Biochemist: The target is a WYL domain-containing protein from Clostridiaceae: MYPQDYRRPCEVISYYKEGKVYPLKFRFYSVENAAYYVYEVEKIYYVLEEHSNGLTEKTFFVRGKRKRLKERHALYLDPRHKSWWILT

The starting minibinder is: QPPPRNRSIEVLLDPPRIELTGFGVVSEVEIRAKTEEELERNYRQVLDAATEAWDRNSWRLEVELAQ

Predicted complex (target, then binder):
């Protein structure tokens, strides 16, 4: 469980196949820059799964590409609300 | 003669799908395909549609797949 100050909401386009989830693209809105930062997921390094109260939380450690920049990000999938977050 | 068995893309338990998820809103499109070529074509079409929906700040997928 990540505190709210350590995560920001994001939007994700994901692919589900054979019980697995693959985040394909993600974006979040930067208030500071008044713009969406849009990323393509190039690689998933690791998926952390945590089981609690019959639910599975997943954190995807990825390399995202934005324009010509490559950045590492962690995408958290909260199963309770079916919501995605970028961990900060 | 039996048809070529390339891929069993239709998984009995969980068919492939694309989801567009934005803060508590989920929209999804199942990708129906009987061949790997059809899956890749339909997958790309749905992915492009989802990306276009993002450009319009829409969480609803509106995709018309070729028959």
């Amino acid at each position: 469980m990540y505190p709210q100050d350590y995560r920001r909401p994001c939007e994700v386009i994901s692919y589900y196949k054979e019980g697995k989830v693959y985040p394909l693209k993600f974006r979040f809105y930067s208030v500071e820059n008044a713009a969406y930062y849009v990323y393509e997921v190039e690689k998933i390094y690791y998926v952390l799964e945590e089981h609690s109260n019959g639910l599975t939380e997943k954190t995807f450690f990825v390399r995202g590409k934005r324009k010509r920049l490559k950045e590492r990000h962690a995408l958290y999938l909260d199963p309770r609300h079916k919501s995605w977050w970028i961990l900060t | 003669q039996p048809p070529p068995r390339n891929r069993s893309i239709e998984v009995l338990l969980d068919p492939p799908r694309i989801e567009l998820t934005g803060f508590g809103v989920v929209s999804e499109v199942e990708i129906r395909a009987k061949t790997e070529e059809e899956l890749e074509r339909n997958y790309r079409q749905v992915l492009d549609a989802a990306t276009e929906a993002w450009d319009r700040n829409s969480w609803r997928l509106e995709v018309e797949l070729a028959q």

Structural biologist: Every structure and binding outcome here is a computed prediction, not a measurement.

Biochemist: What does p.Trp54Tyr do to the binder?

Structural biologist: Trp54, on the binder's helix, rests against target Glu11, Val12, Ile13, Lys25, Phe26, Arg27 and Val38, and its backbone hydrogen-bonds to Arg27. The mutant underperforms in silico, so the starting design remains the parent. No reliable binding mode emerges; perhaps this site poorly accommodates tyrosine's hydroxyl.

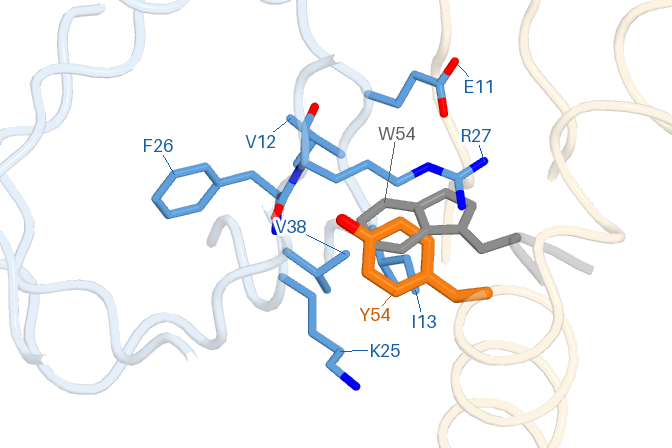
Binder p.Trp54Tyr, with the old side chain gray, the new one orange, and target residues including Ile13 and Phe26 blue. Dashes in these pictures mark polar contacts in a single prediction; the text goes by what most predictions agree on, which may be fewer bonds.

Biochemist: And p.Arg17His, p.Ala50Val and p.Asp55Pro together?

Structural biologist: Binder Arg17 pairs backbones with target Tyr16, Ala50 touches target Ile13, and Asp55 has no steady partner. This mutant is expected to be a much weaker binder. Its placement is uncertain. Proline may disrupt the helix, though either other substitution could contribute.

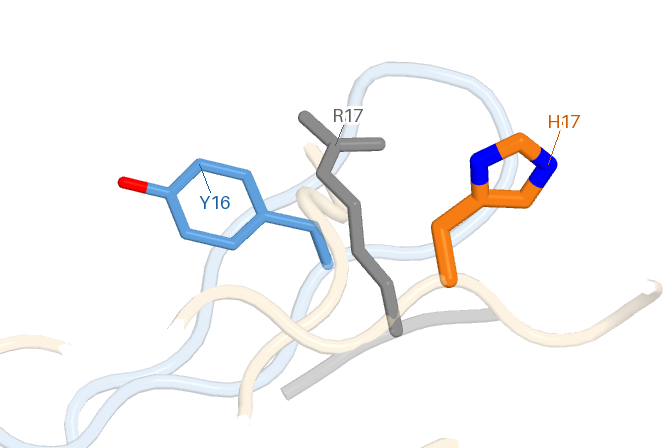
Binder p.Arg17His beside target Tyr16.

Biochemist: What about p.Trp54Phe?

Structural biologist: It replaces the same tryptophan, lying across the target strands that carry Ile13 and Phe26. The mutant outperforms in silico and becomes the parent. Phe54 keeps every partner except Val38, while binder Phe23 gains contact with target Glu11, and binder Trp59 with target Arg27. A smaller, wholly nonpolar ring may let its neighbors settle closer.

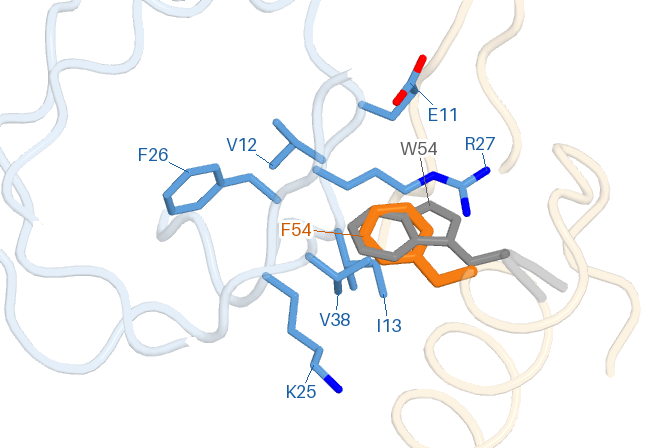
Binder p.Trp54Phe among target residues including Ile13, Phe26 and Val38.

Biochemist: Suppose p.Ile18Val accompanies p.Phe54Trp.

Structural biologist: Ile18, on the binder's first strand, grazes target Ile13, Ser14 and Tyr15; Phe54 covers the patch around target Phe26. In silico, the pair underperforms by a wide margin. Val18 keeps those light contacts and Trp54 regains target Val38. The loss seems greater than the reversal alone would suggest, so shortening Ile18 probably matters too.

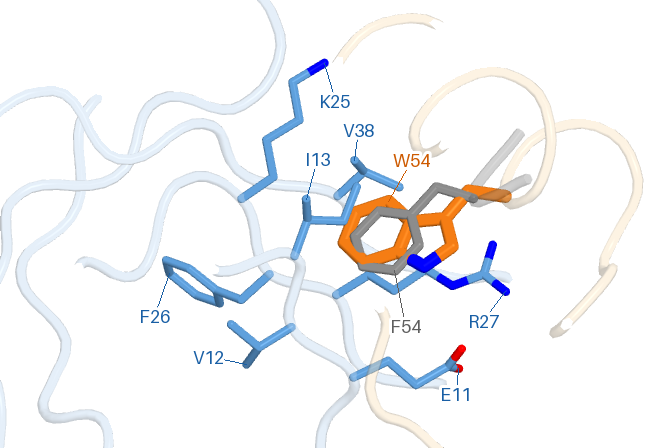
Binder p.Phe54Trp near target Ile13, Phe26 and Val38.

Biochemist: How do p.Leu20Val, p.Thr21His and p.Thr51Ile fare?

Structural biologist: Binder Leu20 brushes target Val12 and Ile13, and Thr51 brushes target Ile13 and Lys25. Thr21 pairs backbones with target Val12 and touches Trp84. A weaker binder is expected. His21 retains those contacts and hydrogen-bonds to the backbone of target Lys82, while Ile51 settles against Lys25, so the contacts don't explain the decline.

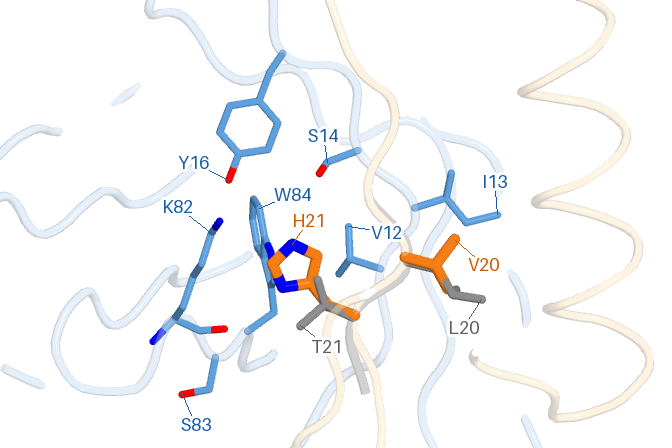
Binder p.Thr21His and p.Leu20Val near target Val12, Ile13, Lys82 and Trp84.

Biochemist: And p.Thr51Ile with p.Asn57Gly and p.Ser58Asp?

Structural biologist: Binder Thr51 skims target Ile13 and Lys25. In the loop after the helix, Asn57 hydrogen-bonds to target Arg27, while Ser58 lacks a steady partner. This mutant is expected to be a stronger binder, and all three substitutions carry forward. Gly57 loses the hydrogen bond, but binder Asp55 gains a salt bridge to target Lys25. Glycine may let the helix end adjust, although no single substitution can take the credit.

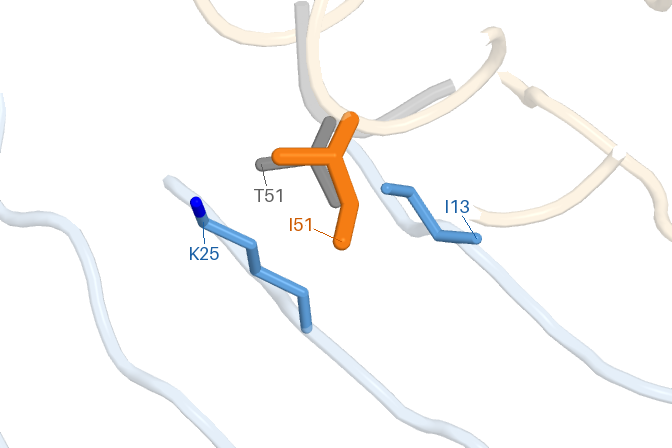
Binder p.Thr51Ile beside target Ile13 and Lys25.

Biochemist: What happens with p.Asp14Asn and p.Trp59Tyr?

Structural biologist: Both sit in binder loops, Asp14 just reaching target Gly19 and Trp59 leaning on target Glu11 and Arg27. Predicted binding is about unchanged, so the parent stays. Asn14 has no lasting contact, and Tyr59 hydrogen-bonds to Glu11 and Arg27. Those bonds may merely offset the lost packing against Arg27.

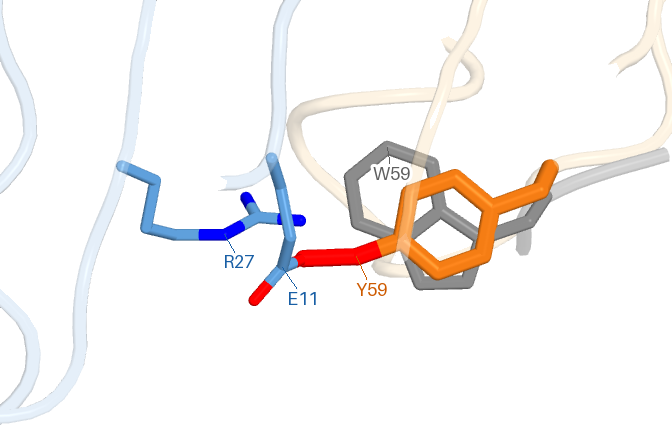
Binder p.Trp59Tyr with target Glu11 and Arg27.

Biochemist: What if p.Trp59Tyr comes with p.Pro4Ala and p.Thr35Ser?

Structural biologist: Binder loop residues Pro4 and Thr35 make no consistent target contact, whereas Trp59 meets target Glu11 and Arg27. The mutant roughly matches the parent in silico and isn't kept. Tyr59 forms the same hydrogen bonds, again suggesting an even trade.

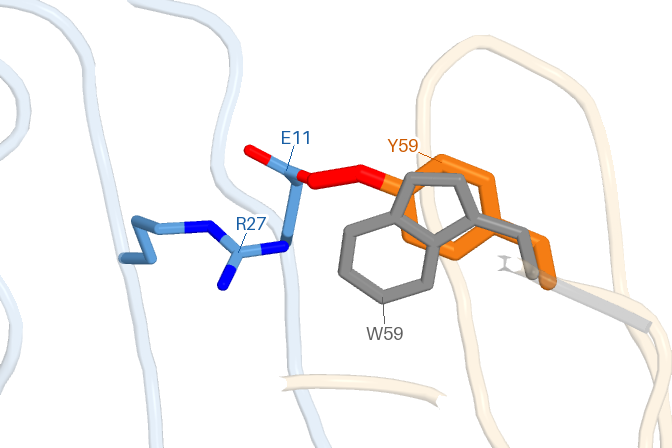
Target Glu11 and Arg27 around binder p.Trp59Tyr.

Biochemist: How about p.Ile18Val plus p.Leu20Val?

Structural biologist: On the binder's strand, Ile18 lightly touches target Ile13 through Tyr15, and Leu20 now rests against Ile13. Expect a much weaker binder. Both valines only graze the target. Each has already appeared in an underperforming mutant, and the longer side chains may support the binder's own packing.

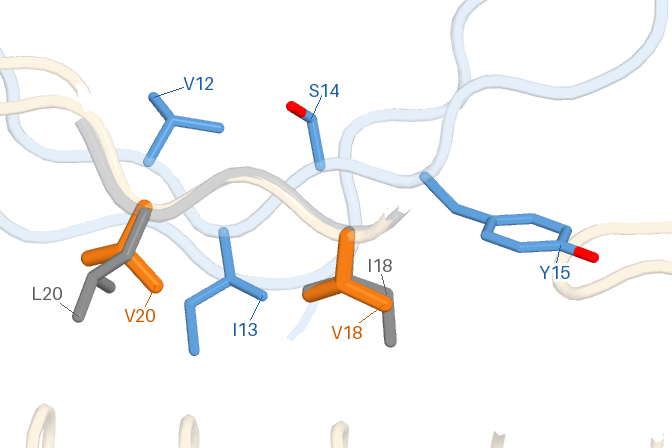
Binder p.Ile18Val and p.Leu20Val along target Val12 through Tyr15.

Biochemist: What of p.Pro16Trp, p.Phe54Tyr and p.Gly57Trp?

Structural biologist: Binder Pro16 nestles against target Tyr15 and Lys17, Phe54 occupies its patch, and Gly57 scarcely reaches target Arg27. The combination heavily underperforms in silico, with no dependable arrangement on the target. Tyr54 was unfavorable earlier, and two bulky tryptophans may also strain the loops.

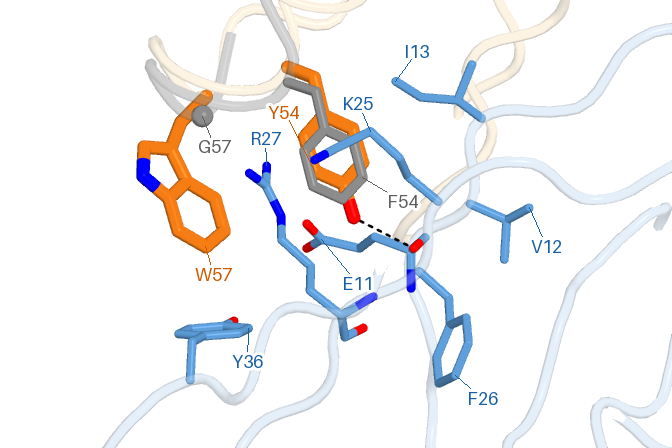
Binder p.Phe54Tyr and p.Gly57Trp near target Ile13, Arg27 and Tyr36.

Biochemist: And p.Leu20Phe with p.Gly57Ser?

Structural biologist: Binder Leu20 contacts target Ile13, while Gly57 brushes target Arg27. This mutant is expected to be a far weaker binder. Ser57 hydrogen-bonds to Arg27, but Phe20 only skims target Val12 and Ile13. The ring may fit poorly, or the loop may need glycine's flexibility.

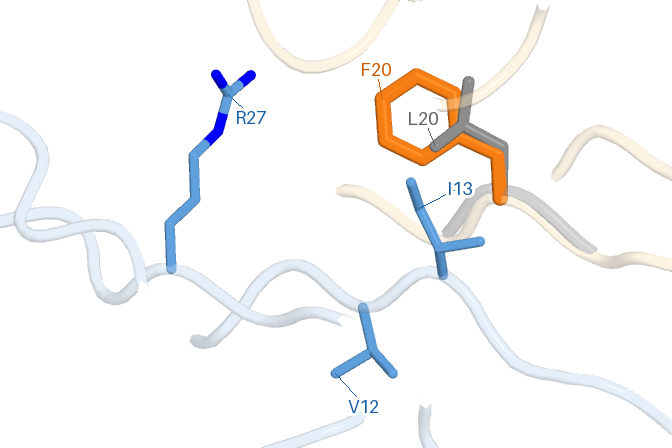
Binder p.Leu20Phe, shown with target Val12, Ile13 and Arg27.

Biochemist: What follows from p.Pro16Gln, p.Phe54Leu and p.Asp55Trp?

Structural biologist: Binder Pro16 meets target Tyr15 and Lys17, Phe54 spans the target strands, and Asp55 pairs with target Lys25. The mutant underperforms sharply in silico and cannot be placed with confidence. Losing a rigid loop residue, an aromatic ring and a salt bridge could each contribute.

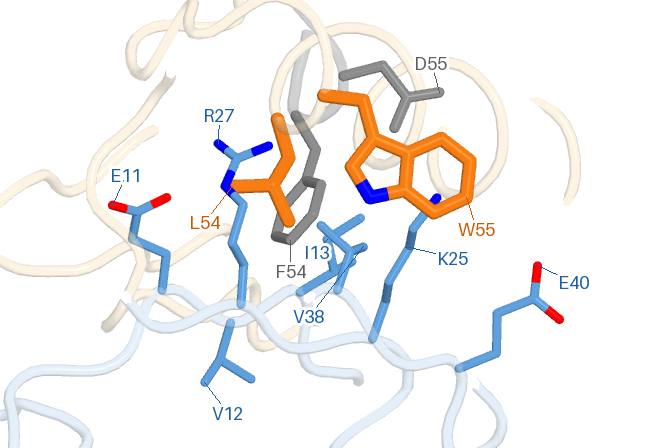
Binder p.Phe54Leu and p.Asp55Trp, overlaid on the parent's pose, near target Ile13, Lys25 and Glu40.

Biochemist: What does p.Tyr43Lys do alone?

Structural biologist: Tyr43, on the binder's helix, lies against target Tyr15. A much weaker binder is expected. Lys43 finds no steady partner, and binder Ala50 loses contact with target Ile13. The aromatic contact probably helps seat the helix, a job that flexible, charged lysine does poorly.

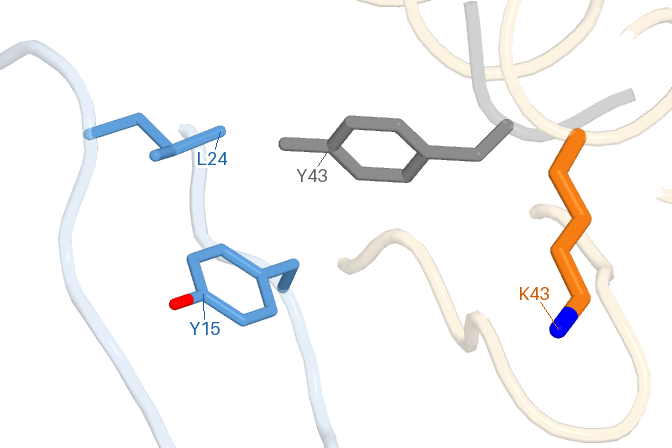
Binder p.Tyr43Lys beside target Tyr15 and Leu24.

Biochemist: And p.Phe54Asp?

Structural biologist: Binder Phe54 covers target Glu11 through Ile13 and Lys25 through Arg27. In silico, this mutant greatly underperforms. Asp54 forms salt bridges with Lys25 and Arg27 but keeps packing only against Ile13; the binder shifts, and its Pro16 loses target Tyr15. Complementary charge apparently cannot replace the ring's broad nonpolar surface.

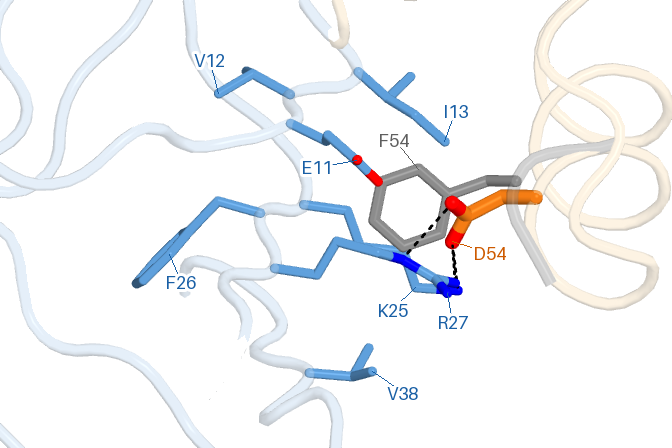
Binder p.Phe54Asp near target Ile13, Lys25 and Arg27.

Biochemist: How do p.Glu19Asp, p.Phe23Ile and p.Phe54Pro compare with the parent?

Structural biologist: Binder Glu19 pairs backbones with target Ser14 and touches Tyr16, Phe23 meets target Pro9 and Glu11, and Phe54 fills its usual site. The mutant is expected to be a far weaker binder, and its modeled position is unreliable. Proline removes the aromatic ring and may distort the helix, though its effect isn't isolated.

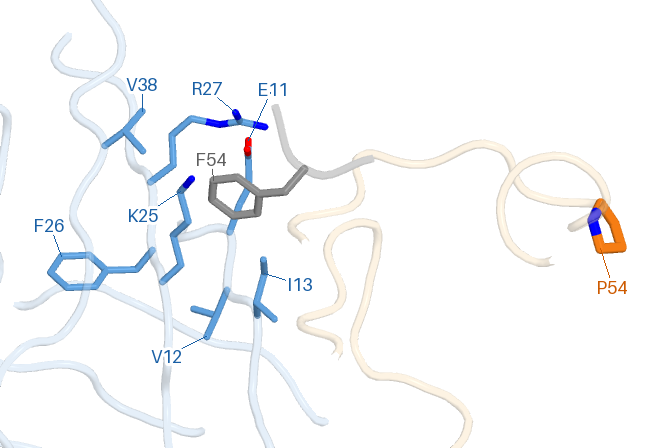
Binder p.Phe54Pro, overlaid on the parent's pose, near target Ile13, Phe26 and Arg27.

Biochemist: What about p.Glu28Ser with p.Trp59His?

Structural biologist: Glu28, on the binder's second strand, has no regular target partner; Trp59 lies against target Glu11 and Arg27. The pair outperforms in silico, giving a new parent. His59 touches and hydrogen-bonds to Glu11, while Ser28 gains no contact. Tyrosine also bonded to Glu11 without benefit, so histidine's smaller size or the substitution at 28 may be responsible.

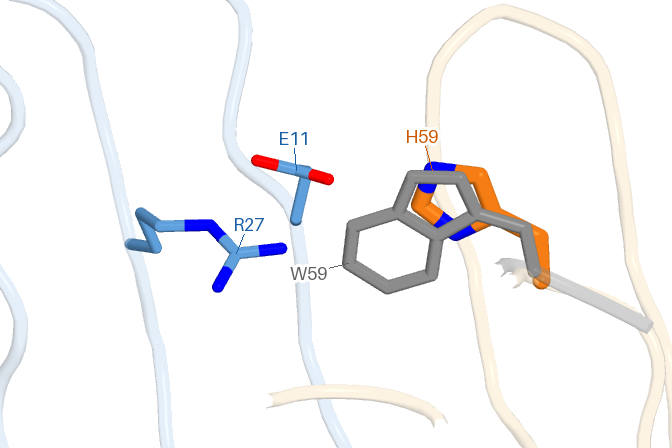
Binder p.Trp59His beside target Glu11 and Arg27.

Biochemist: And p.Pro16Tyr with p.Arg17Met?

Structural biologist: Binder Pro16 contacts target Tyr15 and Lys17, and binder Arg17 pairs with target Tyr16. This mutant underperforms substantially in silico. Those contacts persist, and the new tyrosine hydrogen-bonds to Lys17, but binder Asp14 approaches the similarly charged target Glu18. Repulsion or lost loop rigidity might outweigh the added bond.

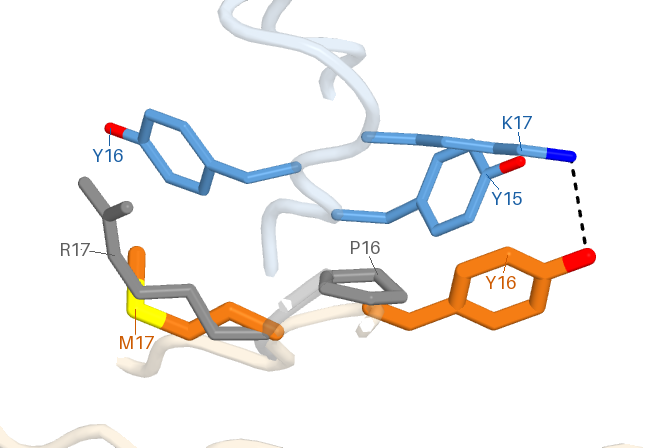
Binder p.Pro16Tyr and p.Arg17Met along target Tyr15, Tyr16 and Lys17.

Biochemist: What do p.Pro16Leu and p.Thr21Trp give?

Structural biologist: Binder Pro16 sits against target Tyr15 and Lys17, while Thr21 pairs with target Val12 and touches Trp84. The expectation is a much weaker binder, with no trustworthy pose. Tryptophan may crowd the strand pairing, and losing proline may loosen the loop.

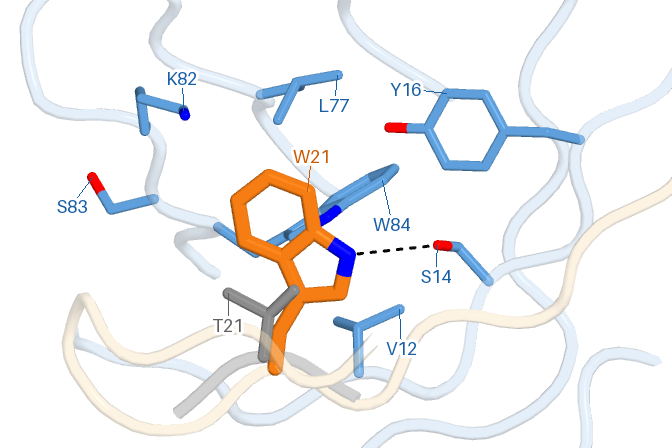
Binder p.Thr21Trp near target Val12, Lys82 and Trp84.

Biochemist: Which design comes out best overall?

Structural biologist: The current parent, carrying p.Glu28Ser, p.Thr51Ile, p.Trp54Phe, p.Asn57Gly, p.Ser58Asp and p.Trp59His. Its interface is confidently modeled, and it is expected to be a much stronger binder than the starting design: QPPPRNRSIEVLLDPPRIELTGFGVVSSVEIRAKTEEELERNYRQVLDAAIEAFDRGDHRLEVELAQ

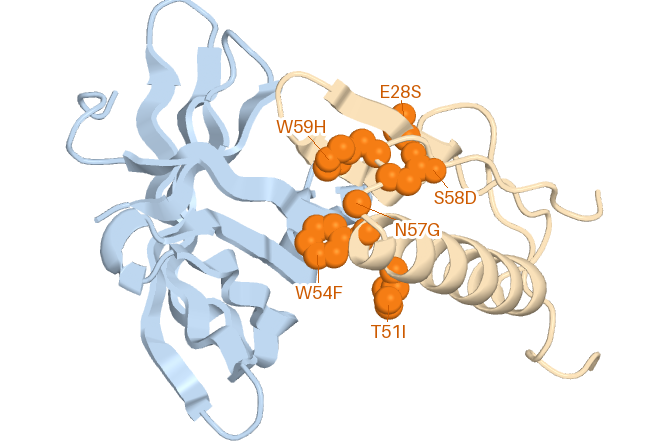
The final complex, with the target pale blue, the binder pale orange, and side chains differing from the start as orange spheres.

Biochemist: So what does this target want from a binder?

Structural biologist: The predictions favor a strand whose residues 17, 19 and 21 pair backbones with target Tyr16, Ser14 and Val12, alongside a helix presenting phenylalanine at 54 to the patch around target Ile13 and Phe26. That helix also offers aromatic Tyr43 to target Tyr15, small Ala50 to target Ile13 and acidic Asp55 to target Lys25. In the binder's loops, Pro16 meets target Tyr15 and Lys17, while the rings of Phe23 and His59 meet target Glu11.

They disfavor lysine at 43 and aspartate or tyrosine at 54. Combined substitutions suggest, less firmly, keeping Pro16, Ile18 and Leu20 and avoiding proline within the helix. An extra hydrogen bond or salt bridge does not guarantee better predicted binding, especially when it costs nonpolar packing.